The target was a helix-turn-helix domain-containing protein from Vibrionaceae.

Target sequence: MIRPQNPKLAKISIVTLKQASDLIGLSTKTLREKANEGIYPSTVMSKINGTWMVDTEEWNRWHRAKM

Starting binder design: NNSLKKEKKMSKKDRRKYRIVLAIGRPIVRLIARMARQGLLSSKEANSAVLNTVKVVADIMGDHAEETIDELGDVIQAA

All structures and effects described here were computed by models, and none has been tested at the bench.

### Candidate 1

The first candidate carried two mutations in the binder, I32->R in helix 2 and L41->Q in a loop. In the starting design, I32 packed against target I12, while L41 made only slight contact with target A10. Binding-wise, the I32->R, L41->Q variant was predicted to be impaired, and the starting design was kept. The model gave no reliable placement for either new side chain, so the contacts cannot explain the result. One plausible factor is that arginine put a charge where a greasy side chain had met isoleucine.

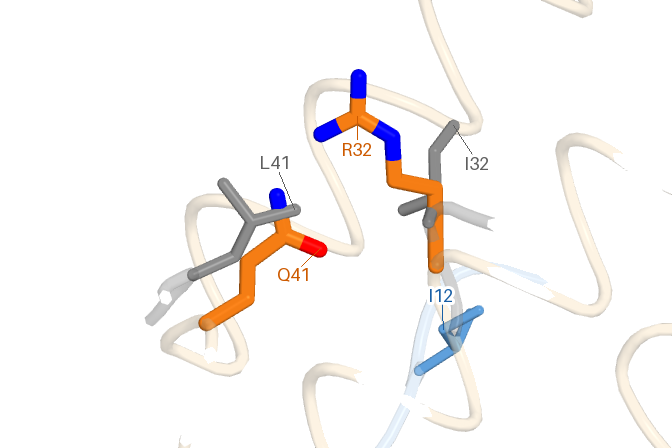
Close-up of I32->R and L41->Q, with the old side chains in gray, the new ones in orange and target residue I12 in blue. The close-ups each come from a single predicted structure, whose polar contacts are dashed; the discussion ignores those that don't recur across predictions.

### Candidate 2

Starting again from the original design, this candidate combined V29->F in helix 2 with Q77->R in helix 4. V29 only grazed target I12; Q77 packed on target Q19 and hydrogen-bonded to it. The V29->F, Q77->R variant was predicted to bind the target about equally, and the best design so far did not change. F29 still only grazed I12. R77 kept its packing on Q19 and exchanged the hydrogen bond for a salt bridge with target D22, as opposite charges allow. Binder I76 also came to rest on I12. The exchange may simply have been an even one.

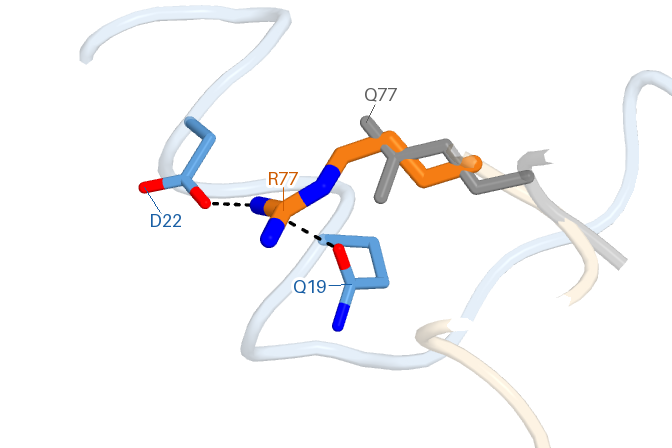
Close-up of Q77->R, with target residues Q19 and D22.

### Candidate 3

Two neighbors in helix 3 were changed together, V50->P and L51->I. V50 had packed on target I12, and L51 on target I14, I48 and M53. Annotation for the binder: V50->P with L51->I was expected to make it bind the target no differently, so the starting design still stood. The binder shifted in its predicted pose. P50 touched I12 and I14, but I51 kept only I14, and binder residues I32, A36 and S43 lost their packing. In helix 4, D70 gained a hydrogen bond to target T16 and packing on target K18, and D74 formed a salt bridge with K18. These new polar contacts may have offset the lost packing.

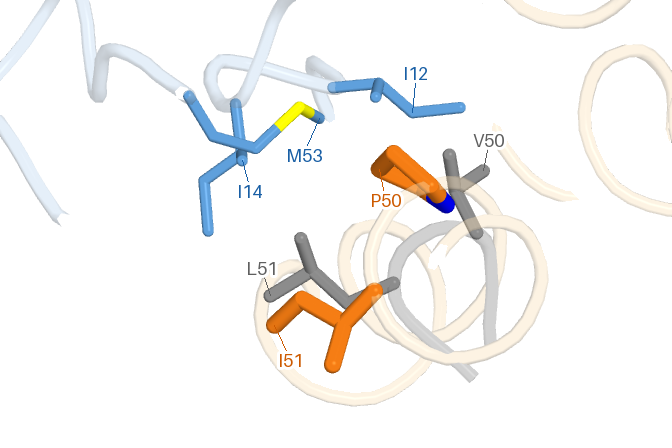
Close-up of V50->P and L51->I, with the old binder laid onto the new pose and target residues I12, I14 and M53 shown.

### Candidate 4

This candidate paired R34->L in helix 2 with K55->S in helix 3. R34 had no steady contact with the target, whereas K55 packed on target I48. Binding-wise, the R34->L, K55->S variant was predicted to be improved, and it became the best design so far. L34 still made no steady contact. S55 hydrogen-bonded to target N49 through both its side chain and its backbone. A small polar side chain probably suits this asparagine better than a long charged one, although the two mutations were not tested apart.

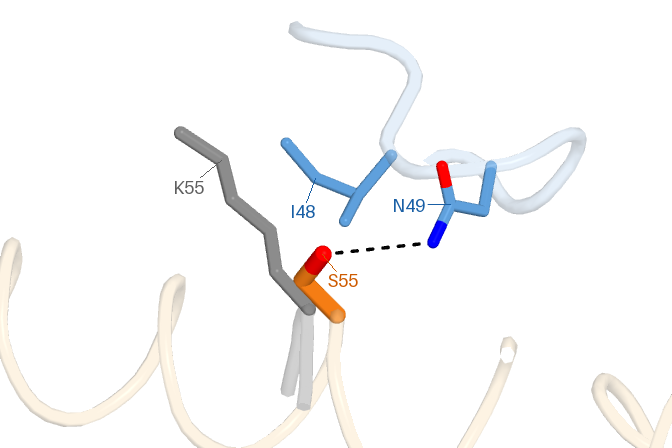
Close-up of K55->S, with target residues I48 and N49.

### Candidate 5

Built on the improved design, this candidate carried A33->I in helix 2 and A79->I in the loop at the binder's end. A33 had grazed target I12, and A79 had no steady contact. The A33->I, A79->I variant was predicted to bind the target worse, so candidate 4 remained the best design so far. I33 now packed on I12, but its neighbor I32 lost its own packing there, and I79 gained no steady contact. The bulkier residue 33 seems to have replaced a contact rather than added one.

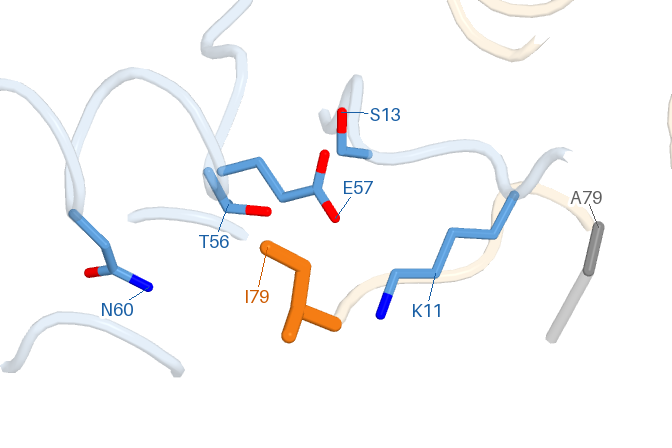
Close-up of A79->I, with the old binder laid onto the new pose and target residues K11, S13, T56, E57 and N60 shown.

### Candidate 6

Two helix 4 positions changed here, D70->N and G73->M. D70 packed on target K18. G73, having no side chain, offered only a backbone hydrogen bond to target Q19. Annotation for the binder: D70->N with G73->M was predicted to make it bind the target better, and both mutations were carried forward. N70 still packed on K18. M73 kept the backbone hydrogen bond and added packing on target T16 and M53. This came despite lost contacts from I32, S43 and D59. The added nonpolar surface at 73 is a likely contributor, but the pair was not separated.

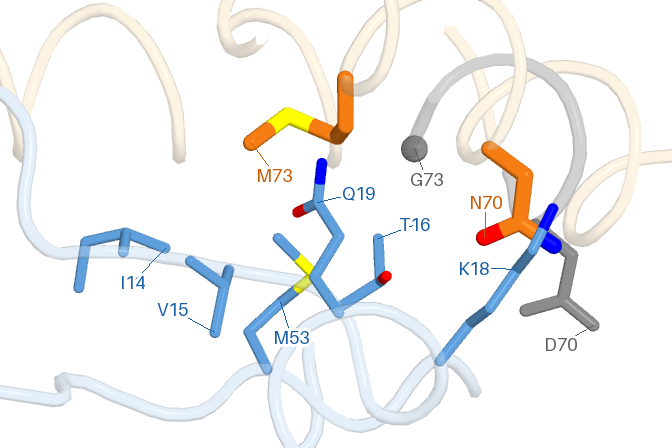
Close-up of D70->N and G73->M, with target residues I14, V15, T16, K18, Q19 and M53.

### Candidate 7

L51->R in helix 3 was combined with E66->D in helix 4. L51 packed on target I14, I48 and M53, and E66 formed a salt bridge with target R32. Binding-wise, the L51->R, E66->D variant was predicted to be unchanged, and candidate 6 was kept. R51 still lay against I14 and I48 but lost M53. D66 no longer paired with R32, perhaps because its side chain is shorter, and only brushed target T51. N47 lost its hydrogen bond to the backbone of I14, while V54 gained packing on T51 and N70 on T16.

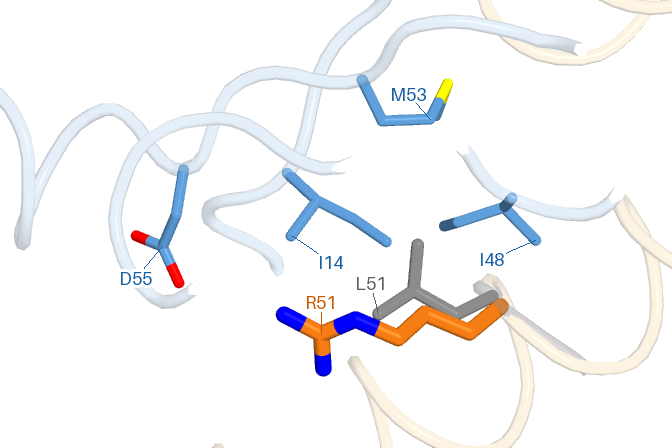
Close-up of L51->R, with target residues I14, I48, M53 and D55.

### Candidate 8

This candidate joined A36->M in helix 2 to Q77->S in helix 4. A36 touched target A10 only lightly, and Q77 hydrogen-bonded to target Q19. The A36->M, Q77->S variant was predicted to bind the target about equally, leaving candidate 6 as the best design so far. M36 reached target K11 and I12 and packed on both. S77, a shorter side chain, was left with slight contact to Q19, and N47 lost its hydrogen bond to the backbone of I14. The gain at one end of the interface may have been cancelled by losses elsewhere.

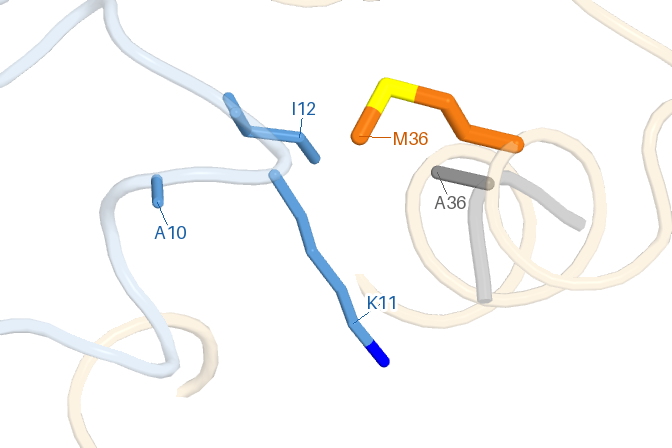
Close-up of A36->M, with target residues A10, K11 and I12.

### Candidate 9

Q77->R was tried again, now on the candidate 6 background and alongside D59->K in helix 3. D59 made slight contact with target N49, and Q77 hydrogen-bonded to target Q19. Annotation for the binder: D59->K with Q77->R was expected to make it bind the target better, and this became the best design so far. K59 still only touched N49. R77 packed on Q19 and formed a salt bridge with target D22, and N70 gained packing on T16. Charge pairing with D22 may have helped, but the same mutation had brought no clear gain in candidate 2, so the credit remains open.

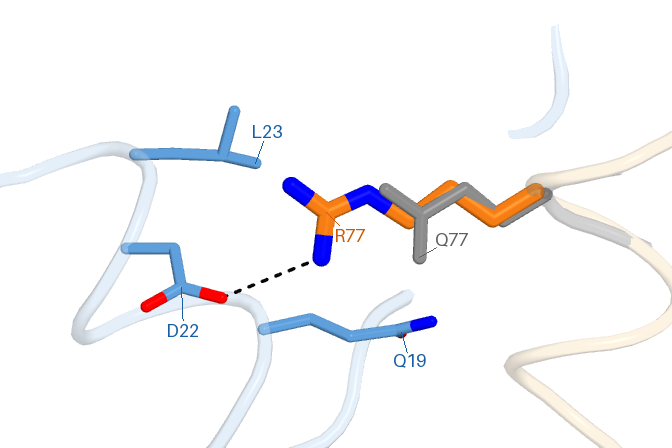
Close-up of Q77->R, with target residues Q19, D22 and L23.

### Candidate 10

V54->T in helix 3 was paired with E66->P in helix 4. V54 packed on target I48 and M53, and E66 held its salt bridge with target R32. Binding-wise, the V54->T, E66->P variant was predicted to be severely impaired, and candidate 9 was kept. T54 retained only light contact with M53, P66 merely brushed T51, and M73 lost its packing on M53. Proline, which has no charge to offer R32 and fits poorly inside a helix, may account for part of the drop.

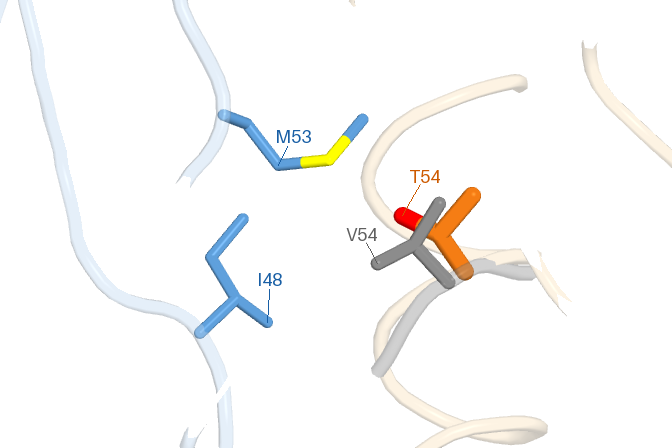
Close-up of V54->T, with target residues I48 and M53.

### Candidate 11

The mutations were S43->E in helix 3 and M73->L in helix 4. The side chain of S43 hydrogen-bonded to the backbone of target L9 and K11. M73 packed on target T16 and M53, with a backbone hydrogen bond to Q19. The S43->E, M73->L variant was predicted to bind the target far worse, so candidate 9 stayed in place. E43 sat close to target E57, where two negative charges would be expected to repel. L73 made only light contact with its surroundings, A46 lost its packing on I12, and N47 lost its hydrogen bond to the backbone of I14.

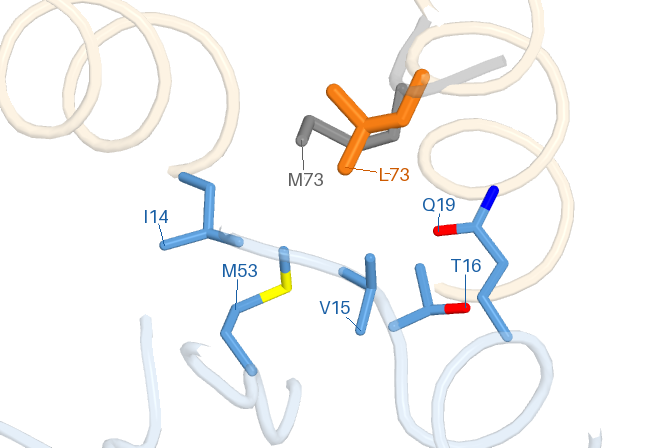
Close-up of M73->L, with target residues I14, V15, T16, Q19 and M53.

### Candidate 12

Three mutations came together: R37->N in helix 2, and I69->L and R77->H in helix 4. R37 grazed target N6, I69 packed on target T51, and R77 packed on Q19 while pairing with D22. Annotation for the binder: R37->N, I69->L and R77->H together were predicted to make it bind the target better, and all three were carried forward. N37 grazed target L9, and L69 still packed on T51. H77 gave up the salt bridge but packed on I12, V15 and Q19, and its side chain hydrogen-bonded to the backbone of I14. Histidine can both stack its ring and hydrogen-bond, which may suit this spot. Some contacts from N47, L51 and N70 were lost, while V50 gained I14.

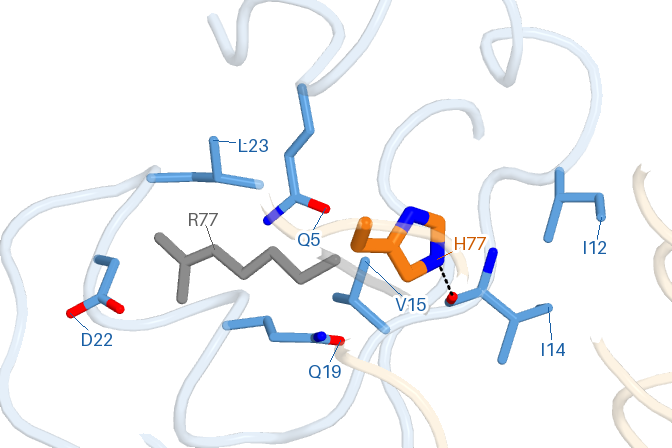
Close-up of R77->H, with target residues Q5, I12, I14, V15, Q19, D22 and L23.

### Candidate 13

This candidate carried V54->A in helix 3 with M73->L and H77->R in helix 4. V54 packed on target I48 and M53; M73 packed on T16 and hydrogen-bonded to Q19 through its backbone; H77 held I12, V15, Q19 and the backbone of I14. Binding-wise, the V54->A, M73->L, H77->R variant was predicted to be impaired, and candidate 12 was kept. A54, a smaller side chain, barely reached I48 and M53. L73 packed on V15 instead of T16, and R77 returned to Q19 and D22. The smaller contact area at 54 is one possible cause among three changes.

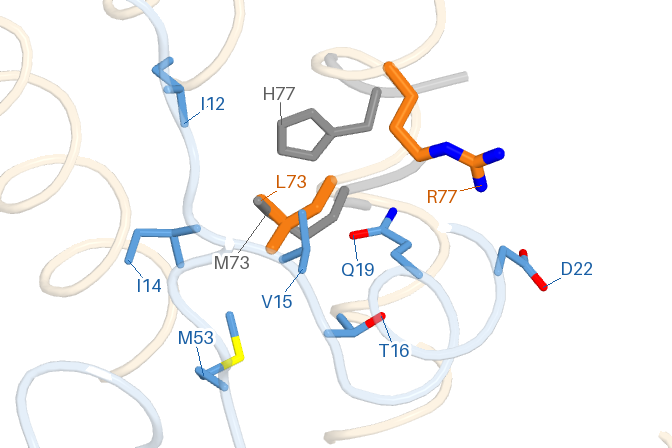
Close-up of M73->L and H77->R, with target residues I12, I14, V15, T16, Q19, D22 and M53.

### Candidate 14

A36->W in helix 2 was combined with A58->T in helix 3. A36 had no steady target contact in this background, and A58 lightly touched target I48, N49 and T51. The A36->W, A58->T variant was predicted to bind the target far worse, and candidate 12 remained the best design so far. Both new residues did gain contacts: W36 packed on K11 and I12, and T58 packed on and hydrogen-bonded to N49. However, V50 lost I12, S55 lost its side-chain hydrogen bond to N49, and L69 lost T51. The added bulk may have disturbed contacts that were already working.

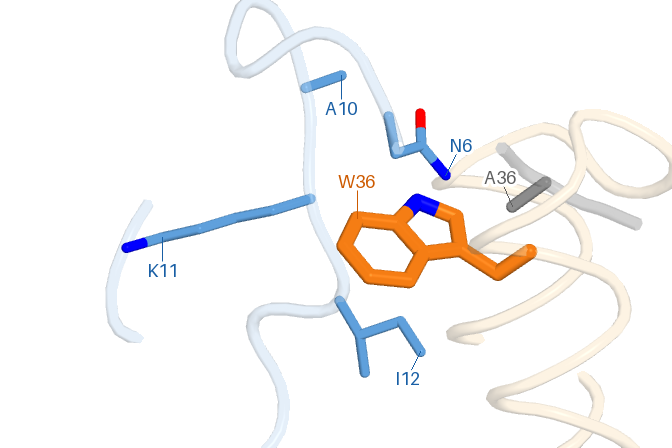
Close-up of A36->W, with target residues N6, A10, K11 and I12.

### Candidate 15

Two nonpolar residues were exchanged for aromatic ones, L51->Y in helix 3 and I76->W in helix 4. L51 packed on target I14, and I76 on target I12. Annotation for the binder: L51->Y with I76->W was predicted to make it bind the target much worse, and neither mutation was kept. Y51 packed on I48 rather than I14, and W76 on target Q5 rather than I12. N47 gained a hydrogen bond to the backbone of I14, but V50 lost I14, D74 lost its hydrogen bond to Q19, and H77 lost I12. The larger rings probably did not fit the space the smaller side chains had filled.

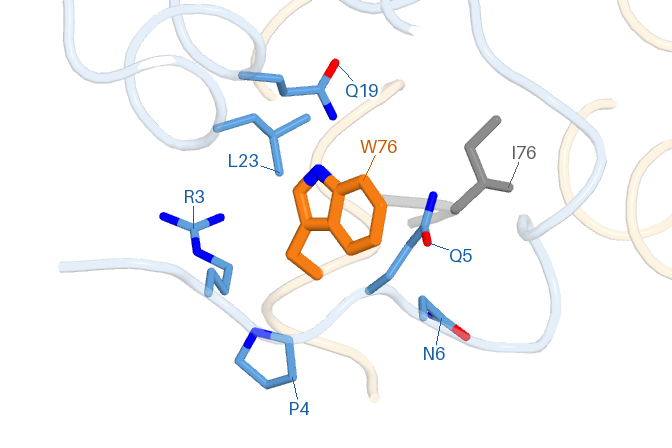
Close-up of I76->W, with the old binder laid onto the new pose and target residues R3, P4, Q5, N6, Q19 and L23 shown.

### Candidate 16

The mutations were N47->S in helix 3, and A65->Y and M73->H in helix 4. N47 packed on target I14 and hydrogen-bonded to both the side chain and the backbone of S13. A65 brushed T51, and M73 packed on T16 with its backbone hydrogen bond to Q19. Binding-wise, the N47->S, A65->Y, M73->H variant was predicted to be badly impaired, and candidate 12 was kept. The model could not place the new side chains reliably, so no contacts are available to explain the drop. Serine is shorter than asparagine and might not span the same partners.

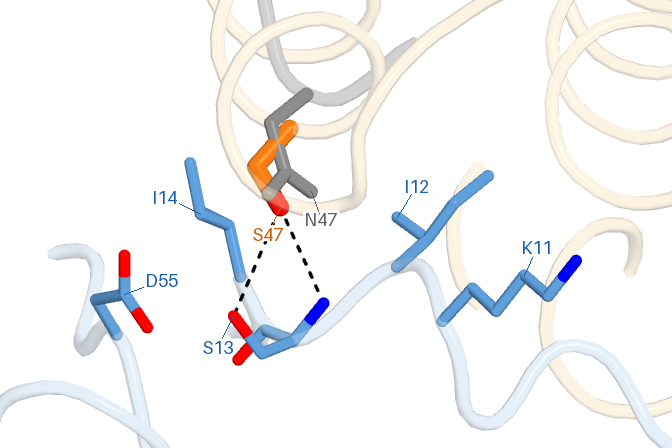
Close-up of N47->S, with target residues K11, I12, S13, I14 and D55.

### Candidate 17

Three helix 4 positions changed: N70->D, M73->F and H77->Q. N70 hydrogen-bonded to target T16 and packed on K18, M73 packed on T16, and H77 held I12, V15, Q19 and the backbone of I14. The N70->D, M73->F, H77->Q variant was predicted to bind the target far worse, and it was not carried forward. D70 kept the contacts of N70, and F73 even added V15 and M53 while keeping its backbone hydrogen bond. Q77, however, packed only on Q19, and D74 lost its hydrogen bond to Q19. Losing the histidine ring may have mattered, though the contacts do not clearly explain so large a drop.

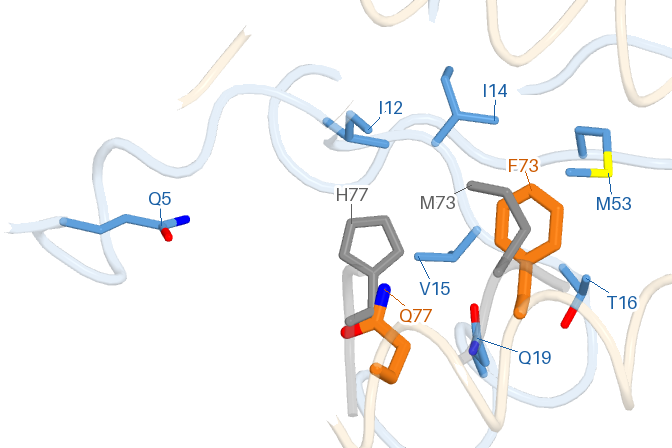
Close-up of M73->F and H77->Q, with target residues Q5, I12, I14, V15, T16, Q19 and M53.

### Overall best

Candidate 12 was the best design overall, with predicted binding far better than that of the starting design. It differs from the start by R34->L, R37->N, K55->S, D59->K, I69->L, D70->N, G73->M and Q77->H.

Sequence of the best design: NNSLKKEKKMSKKDRRKYRIVLAIGRPIVRLIALMANQGLLSSKEANSAVLNTVSVVAKIMGDHAEETLNELMDVIHAA

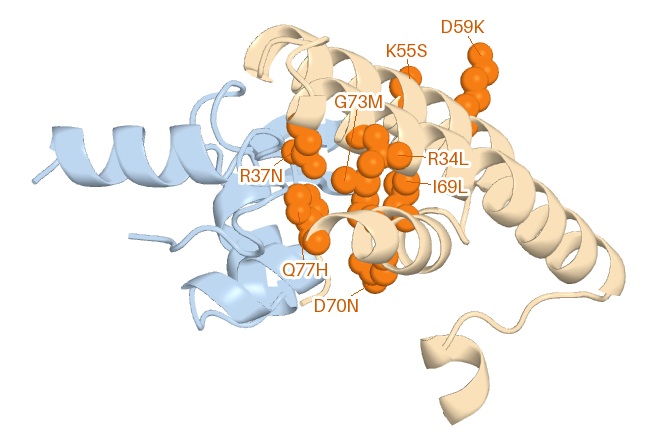
The whole final complex, with the target in pale blue, the binder in pale orange and the side chains that differ from the start as orange spheres.

### What this target favors in a binder

The predictions favor a binder that lays helices 3 and 4 across the target's I12–Q19 stretch and its I48–M53 strand region. In helix 3, V50, L51 and V54 supply medium-sized nonpolar side chains for I12, I14, I48 and M53. Position 54 appears to want valine, since threonine and alanine both came with losses, though always beside other mutations. Position 51 seemed more tolerant: isoleucine and arginine were roughly neutral in their pairs, while tyrosine appeared in a much weaker one. N47 supplies hydrogen bonds to S13, and a small polar residue at 55 suits N49.

In helix 4, position 66 favors an acid facing R32; aspartate lost the salt bridge without a clear penalty, while proline came with a large one. Methionine at 73 arrived with a gain, and leucine, histidine and phenylalanine there all appeared in weaker combinations. Position 77 favors a side chain that both packs and hydrogen-bonds, with histidine in the best design and arginine a workable alternative through D22. I76 should stay nonpolar and modest in size.

The predictions advise against a negative charge at 43, near E57, and against large aromatic residues at 36, 51 and 76. Because every candidate combined mutations, these remain leads to be tested one at a time.